# Fitting a helical minibinder to a DUF4325 domain

The site on this DUF4325 domain-containing protein from Pseudomonadota mixes nonpolar side chains with amides, hydroxyls and charges, spread over helices and loops. A binder must cover nonpolar surface while compensating any polar groups that it takes out of water. Here a 71-residue minibinder is varied one substitution at a time, and each candidate is compared with the template, the best design so far. All structures and binding effects are computed predictions, and none has been measured.

Target sequence: MKTTKVIISTIVDGGICVAASDGQKVYRVIYDIITKGNRAEISFFGVTRMTTAFLNTAVGQLYGELEEGVIRKHLAPPVDYQDWHLARLKMVVERAKVFFADPPAIEKLFEDGRGDADE

Starting binder sequence: SELIEMLEKMKAQVFELMNKEEEEYREMADKAKEAGDIAGAKKIQKEGYKILYKMLDVYFALEAALKKAKQ

The two are predicted to dock like this:
């Protein structure tokens, strides 16, 4: 199993990670590495702004397409990060795992408004 | 298809709203830190993450609906 570095700032051509299209580029790179049987190592080198929505597109999306065990085996710990990079990544991953393990959570999101309106 | 276009538009709007809300919470937490209120900054960030979790749930739901529509 070969480890391939995924340098986000190179893929998005800058330190500003806020666009959906950039998130999709990073996702494709990671997905292709993992589905070829290799390990992806995310580097935050040069990332100066990054949103939760970007990381969800780049990384969270994996949990909807691949088994969690496959991701755990092939997604290495990140490198070149500050504490805030890691905290944001952990939040996205934890939420993605929960959501894709229990998709019916959507009904729960809408229940409060409907219960009072009925009869 | 029109359903797919509508779902893509909604997803993009939620994405931009998530970015906006996160920036606002980060700004508030930074201001608290600058004022020396470290505990207040942590509290603001924790509350911000709760809101972002709810928005992530909506975003994931739109992705799931989009996948079904594209089958």
């Amino acid at each position: 199993m070969k480890t391939t570095k995924v340098i986000i700032s190179t893929i998005v051509d800058g330190g500003i990670c806020v666009a959906a299209s950039d998130g999709q580029k990073v996702y494709r790179v990671i997905y292709d590495i993992i589905t070829k049987g290799n390990r992806a190592e995310i580097s935050f080198f040069g990332v100066t702004r990054m949103t939760t929505a970007f990381l969800n597109t780049a990384v969270g999306q994996l949990y909807g397409e691949l088994e969690e065990g496959v991701i755990r085996k092939h997604l290495a710990p990140p490198v070149d990060y500050q504490d805030w990079h890691l905290a944001r990544l952990k939040m996205v991953v934890e939420r993605a795992k929960v959501f894709f393990a229990d998709p019916p959570a959507i009904e729960k999101l809408f229940e409060d408004g409907r219960g009072d309106a009925d009869e | 298809s029109e359903l797919i276009e509508m779902l893509e538009k909604m997803k993009a709007q939620v994405f931009e709203l998530m970015n906006k809300e996160e920036e606002e919470y980060r700004e508030m937490a930074d201001k608290a830190k600058e004022a020396g209120d470290i505990a207040g900054a942590k509290k603001i960030q924790k509350e911000g993450y709760k809101i972002l979790y709810k928005m992530l749930d909506v975003y994931f739901a739109l992705e799931a609906a989009l996948k079904k529509a594209k089958q």

## The second helix and the target's helical face

The first candidate, E63N, is predicted to bind far more weakly. Glu63, on the binder's second helix, only grazes target Asn56 and Gln61. With the shorter, neutral asparagine, the binder cannot be placed reliably, an effect that such slight original contacts do not explain.

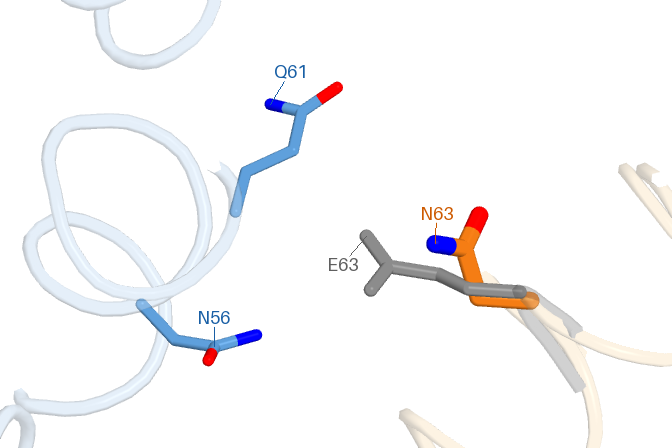
E63N is overlaid on the template's pose near target Asn56 and Gln61, with the old side chain gray, the new one orange and target residues blue. These views use one predicted model apiece and draw its polar contacts as dashes; the discussion ignores those that don't recur across predictions.

D57Y underperforms in silico. Binder Asp57, on the same helix, forms a salt bridge with target Arg95 and touches Leu109. Tyrosine rests against target Phe99 and Leu109, but this packing apparently does not repay the lost charge pair.

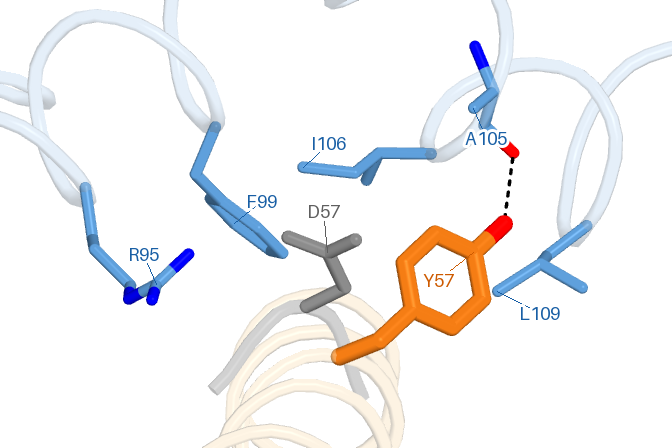
D57Y is shown with target Arg95, Phe99 and Leu109.

E63W is predicted to bind far more tightly and becomes the template. Where glutamate hardly reaches the target, tryptophan hydrogen-bonds to target Gln61 and lies against Gln61, Gly64, Glu65 and Phe100. The broad indole probably buries surface that was left open. Nearby, binder Phe60 trades target Arg95 for Gly60, and binder Tyr59 stops packing against target Asn56.

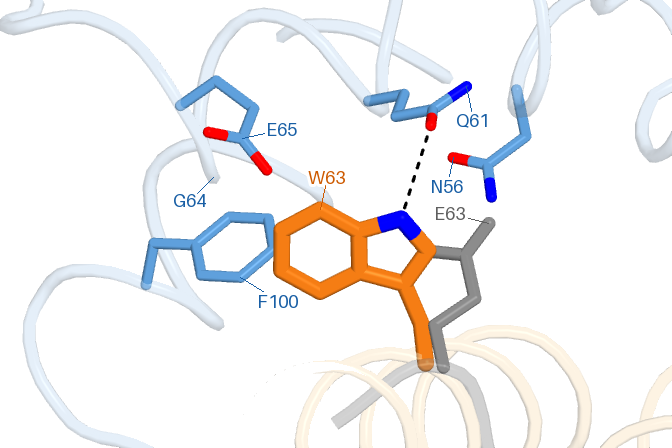
E63W is shown with target Gln61, Gly64, Glu65 and Phe100.

## Nonpolar patches and charge pairs across both helices

On the Trp63 template, F15S is expected to hurt. Phe15, on the binder's first helix, covers a nonpolar patch of target Val18, Ala19, Ala20, Ala53 and Phe54. Small, polar serine merely brushes Ala20 and Ala53, presumably leaving the patch poorly covered.

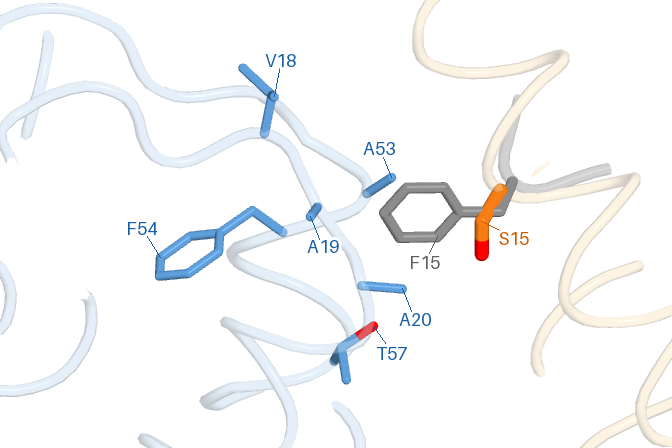
F15S is shown with target Val18, Ala19, Ala20, Ala53 and Phe54.

D57Y, now alongside Trp63, is predicted to be deleterious. This time the tyrosine meets target Phe99 and Pro104, and binder Leu56 loses contact with target Thr52. Both tyrosine candidates give up the salt bridge to target Arg95, making that the likely shared cause.

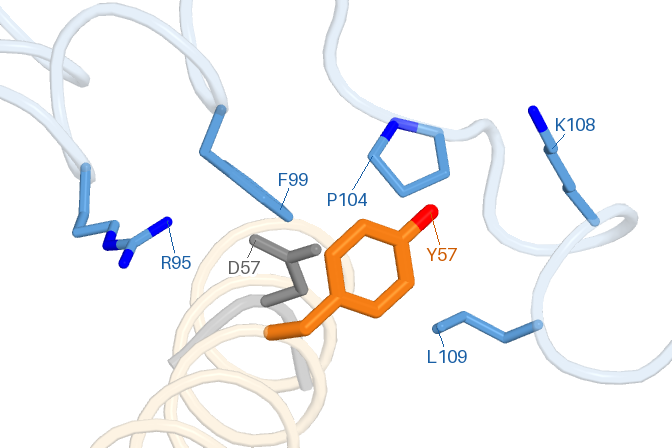
D57Y is shown with target Arg95, Phe99, Pro104 and Leu109.

E22T underperforms by a wide margin in silico. Glu22, on the binder's first helix, sits against target Thr51 and Thr52, hydrogen-bonds to the backbone and side chain of Thr52, and pairs with Arg88. The threonine candidate has no reliable bound arrangement, plausibly because a short, uncharged side chain cannot sustain this network.

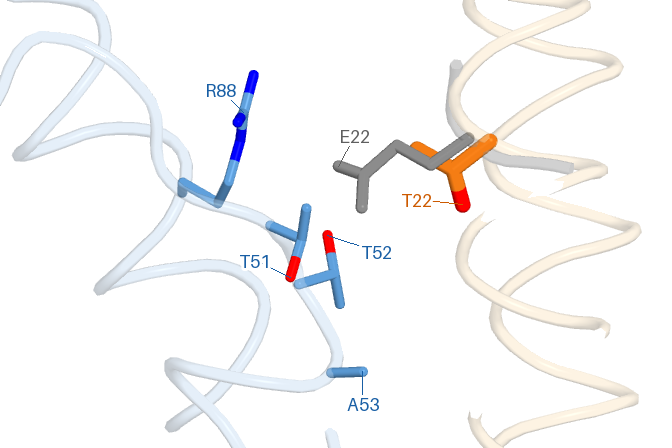
E22T is overlaid on the template's pose near target Thr51, Thr52 and Arg88.

With F15V, the binder is predicted to bind more weakly. Of the target patch under Phe15, valine retains only Ala20. Nonpolar character alone therefore seems insufficient without the reach of the ring.

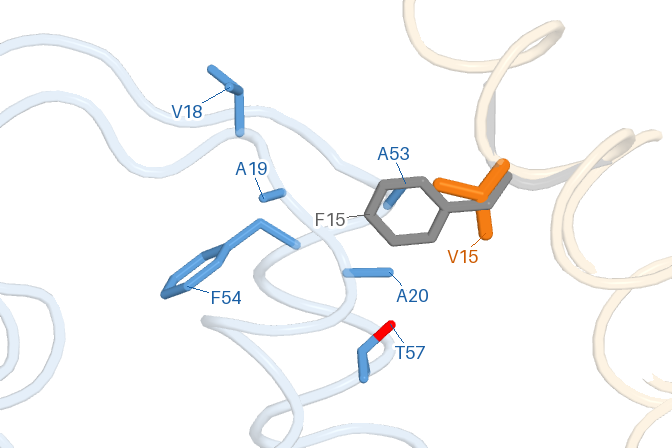
F15V is shown with target Val18, Ala19, Ala20, Ala53 and Phe54.

W63A is expected to hurt greatly. Alanine makes no lasting contact with the target, giving up both the hydrogen bond to Gln61 and the surrounding packing. Because these disappear together, this candidate cannot show which matters more.

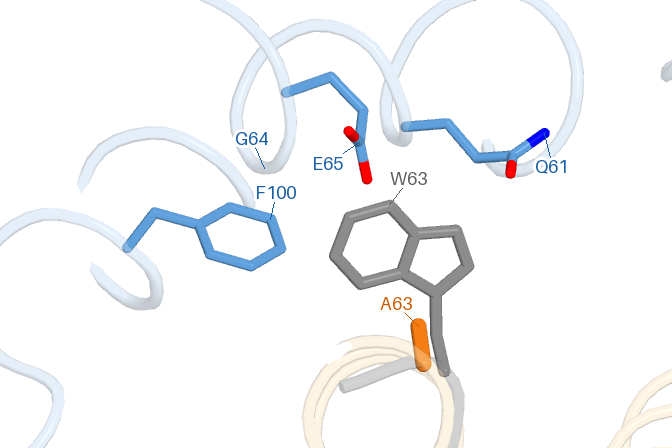
W63A is shown with target Gln61, Gly64, Glu65 and Phe100.

F15M is predicted to be strongly deleterious. Methionine reaches target Ala20 and Ala53 but misses Val18, Ala19 and Phe54, and binder Tyr59 exchanges a hydrogen bond to target Thr57 for packing against Asn56. A flexible chain may be a poor replacement for a flat ring, although the contacts do not clearly explain why it costs more than serine or valine.

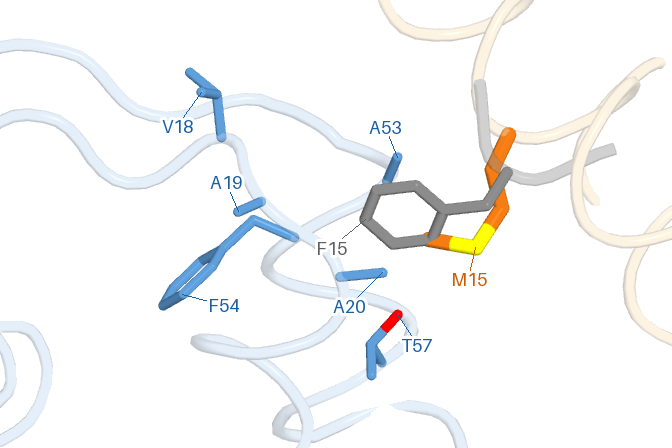
F15M is shown with target Val18, Ala19, Ala20, Ala53 and Phe54.

The W63H candidate underperforms in silico. Histidine touches and hydrogen-bonds to target Gln61 and Glu65, but no longer reaches Gly64 or Phe100. Gains elsewhere, including a hydrogen bond from binder Lys11 to target Gln61, do not compensate. This suggests that nonpolar bulk serves position 63 better than added polar contacts.

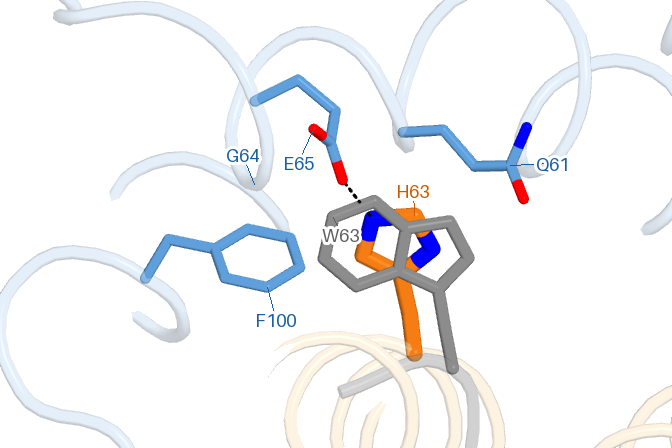
W63H is shown with target Gln61, Gly64, Glu65 and Phe100.

## Along the target helix from Ala53 to Glu65

Y59D is predicted to be beneficial, and it joins Trp63 in the template. Tyr59, on the binder's second helix, hydrogen-bonds to target Thr57, whereas aspartate bonds to the neighboring Asn56. A compact carboxylate is a good acceptor for an amide and may fit this polar spot better than a bulky phenol.

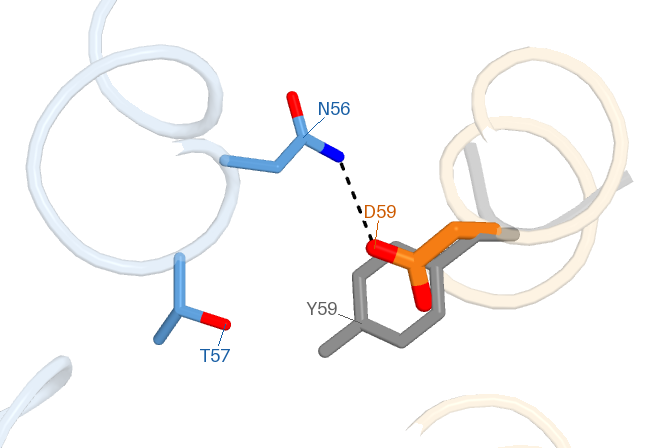
Y59D is shown with target Asn56 and Thr57.

On the Asp59 template, F15M is predicted to bind much more weakly. Methionine again keeps only target Ala20 and Ala53, and a contact gained between binder Tyr49 and target Met91 does not offset the loss. The same result in two backgrounds strengthens the case for covering the whole patch.

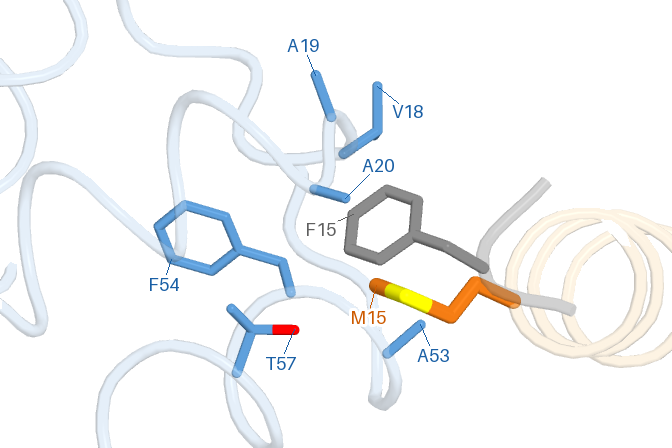
F15M is shown with target Val18, Ala19, Ala20, Ala53 and Phe54.

W63L is predicted to be roughly neutral, so the template keeps tryptophan. Leucine touches only target Gln61, without a hydrogen bond, and binder Lys67 loses its salt bridge to target Glu65. Meanwhile, binder Tyr49 and Ala61 gain contacts with target Met91 and Phe99, respectively, which may compensate. Set beside alanine and histidine, leucine suggests that a sizable hydrophobic side chain matters more here than the hydrogen bond.

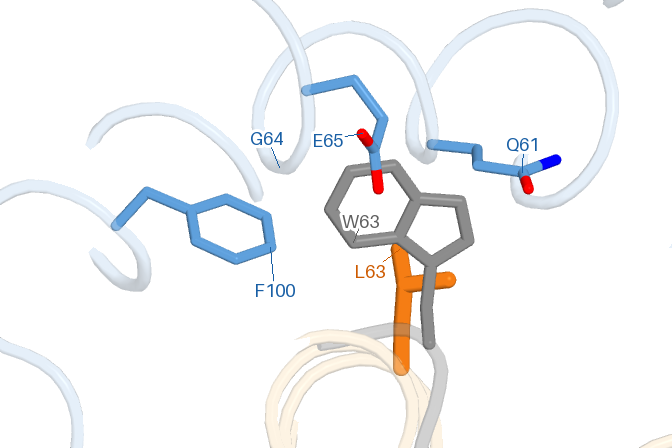
W63L is shown with target Gln61, Gly64, Glu65 and Phe100.

K67H leaves predicted binding essentially unchanged and is not carried forward. Lys67, near the binder's C-terminus, hydrogen-bonds to the backbone of target Gly64 and pairs with Glu65, while histidine only skims Glu65. The lysine's interactions may be worth little because water competes for them.

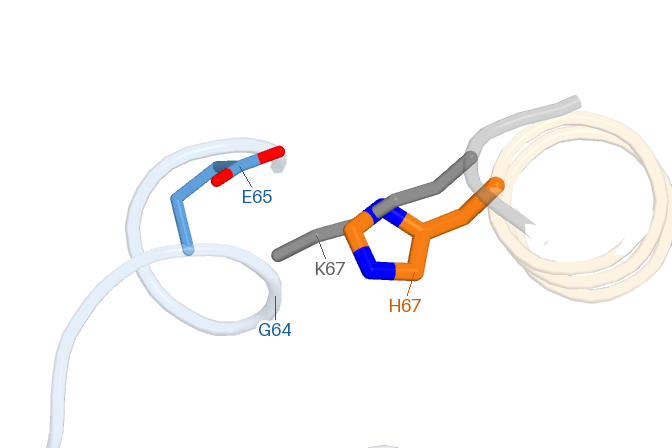
K67H is shown with target Gly64 and Glu65.

## The target's loops and the helix bearing Arg95

N19Y is expected to hurt severely. Asn19, on the binder's first helix, links two target loops through hydrogen bonds to the Val18 backbone and to Thr51. No dependable complex is modelled with tyrosine, which is probably too large for the space and cannot reproduce the amide's bonding geometry.

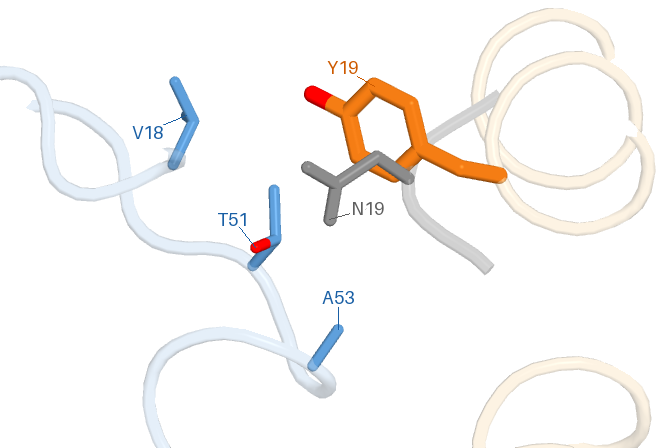
N19Y is overlaid on the template's pose near target Val18, Thr51 and Ala53.

Y53E outperforms the template in silico and is kept. At this position on the binder's second helix, tyrosine and glutamate both lie against target Met91 and Arg95. Elsewhere, binder Tyr49 gains contact with target Met91, and binder Ala61 with target Phe99. A negative charge near Arg95 may be favorable, but no new salt bridge appears, so the cause remains uncertain.

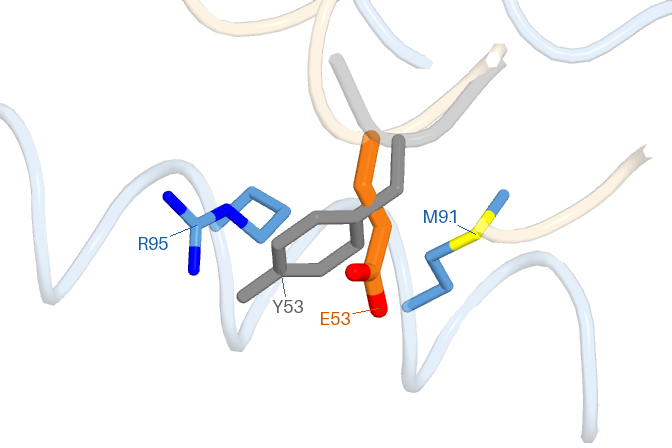
Y53E is shown with target Met91 and Arg95.

## The assembled interface

The best design combines E63W, Y59D and Y53E. It is predicted to bind far more tightly than the starting binder, and its interface is modelled with confidence.

Final binder sequence: SELIEMLEKMKAQVFELMNKEEEEYREMADKAKEAGDIAGAKKIQKEGYKILEKMLDVDFALWAALKKAKQ

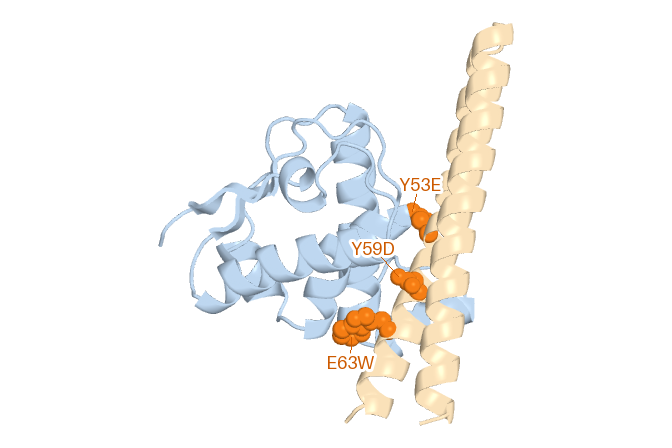
The final complex shows the target in pale blue and the binder in pale orange, with the side chains from Y53E, Y59D and E63W as orange spheres.

On the binder's first helix, the predictions favor an aromatic ring, Phe15, over the target's nonpolar patch around Ala20 and Ala53. They also favor a small amide, Asn19, between the target's loops, and a long carboxylate, Glu22, reaching target Thr52 and Arg88.

On the second helix, they favor tryptophan or leucine at position 63 and acidic residues at 53, 57 and 59, the first two facing target Arg95 and the third facing target Asn56. Binder Leu56 and Phe60 supply broad nonpolar packing in the model, though neither is varied, and position 67 tolerates histidine in place of lysine.

The predictions argue against smaller or more flexible side chains at binder position 15, tyrosine at 19 or 57, a short neutral residue at 22, and small or polar residues at 63.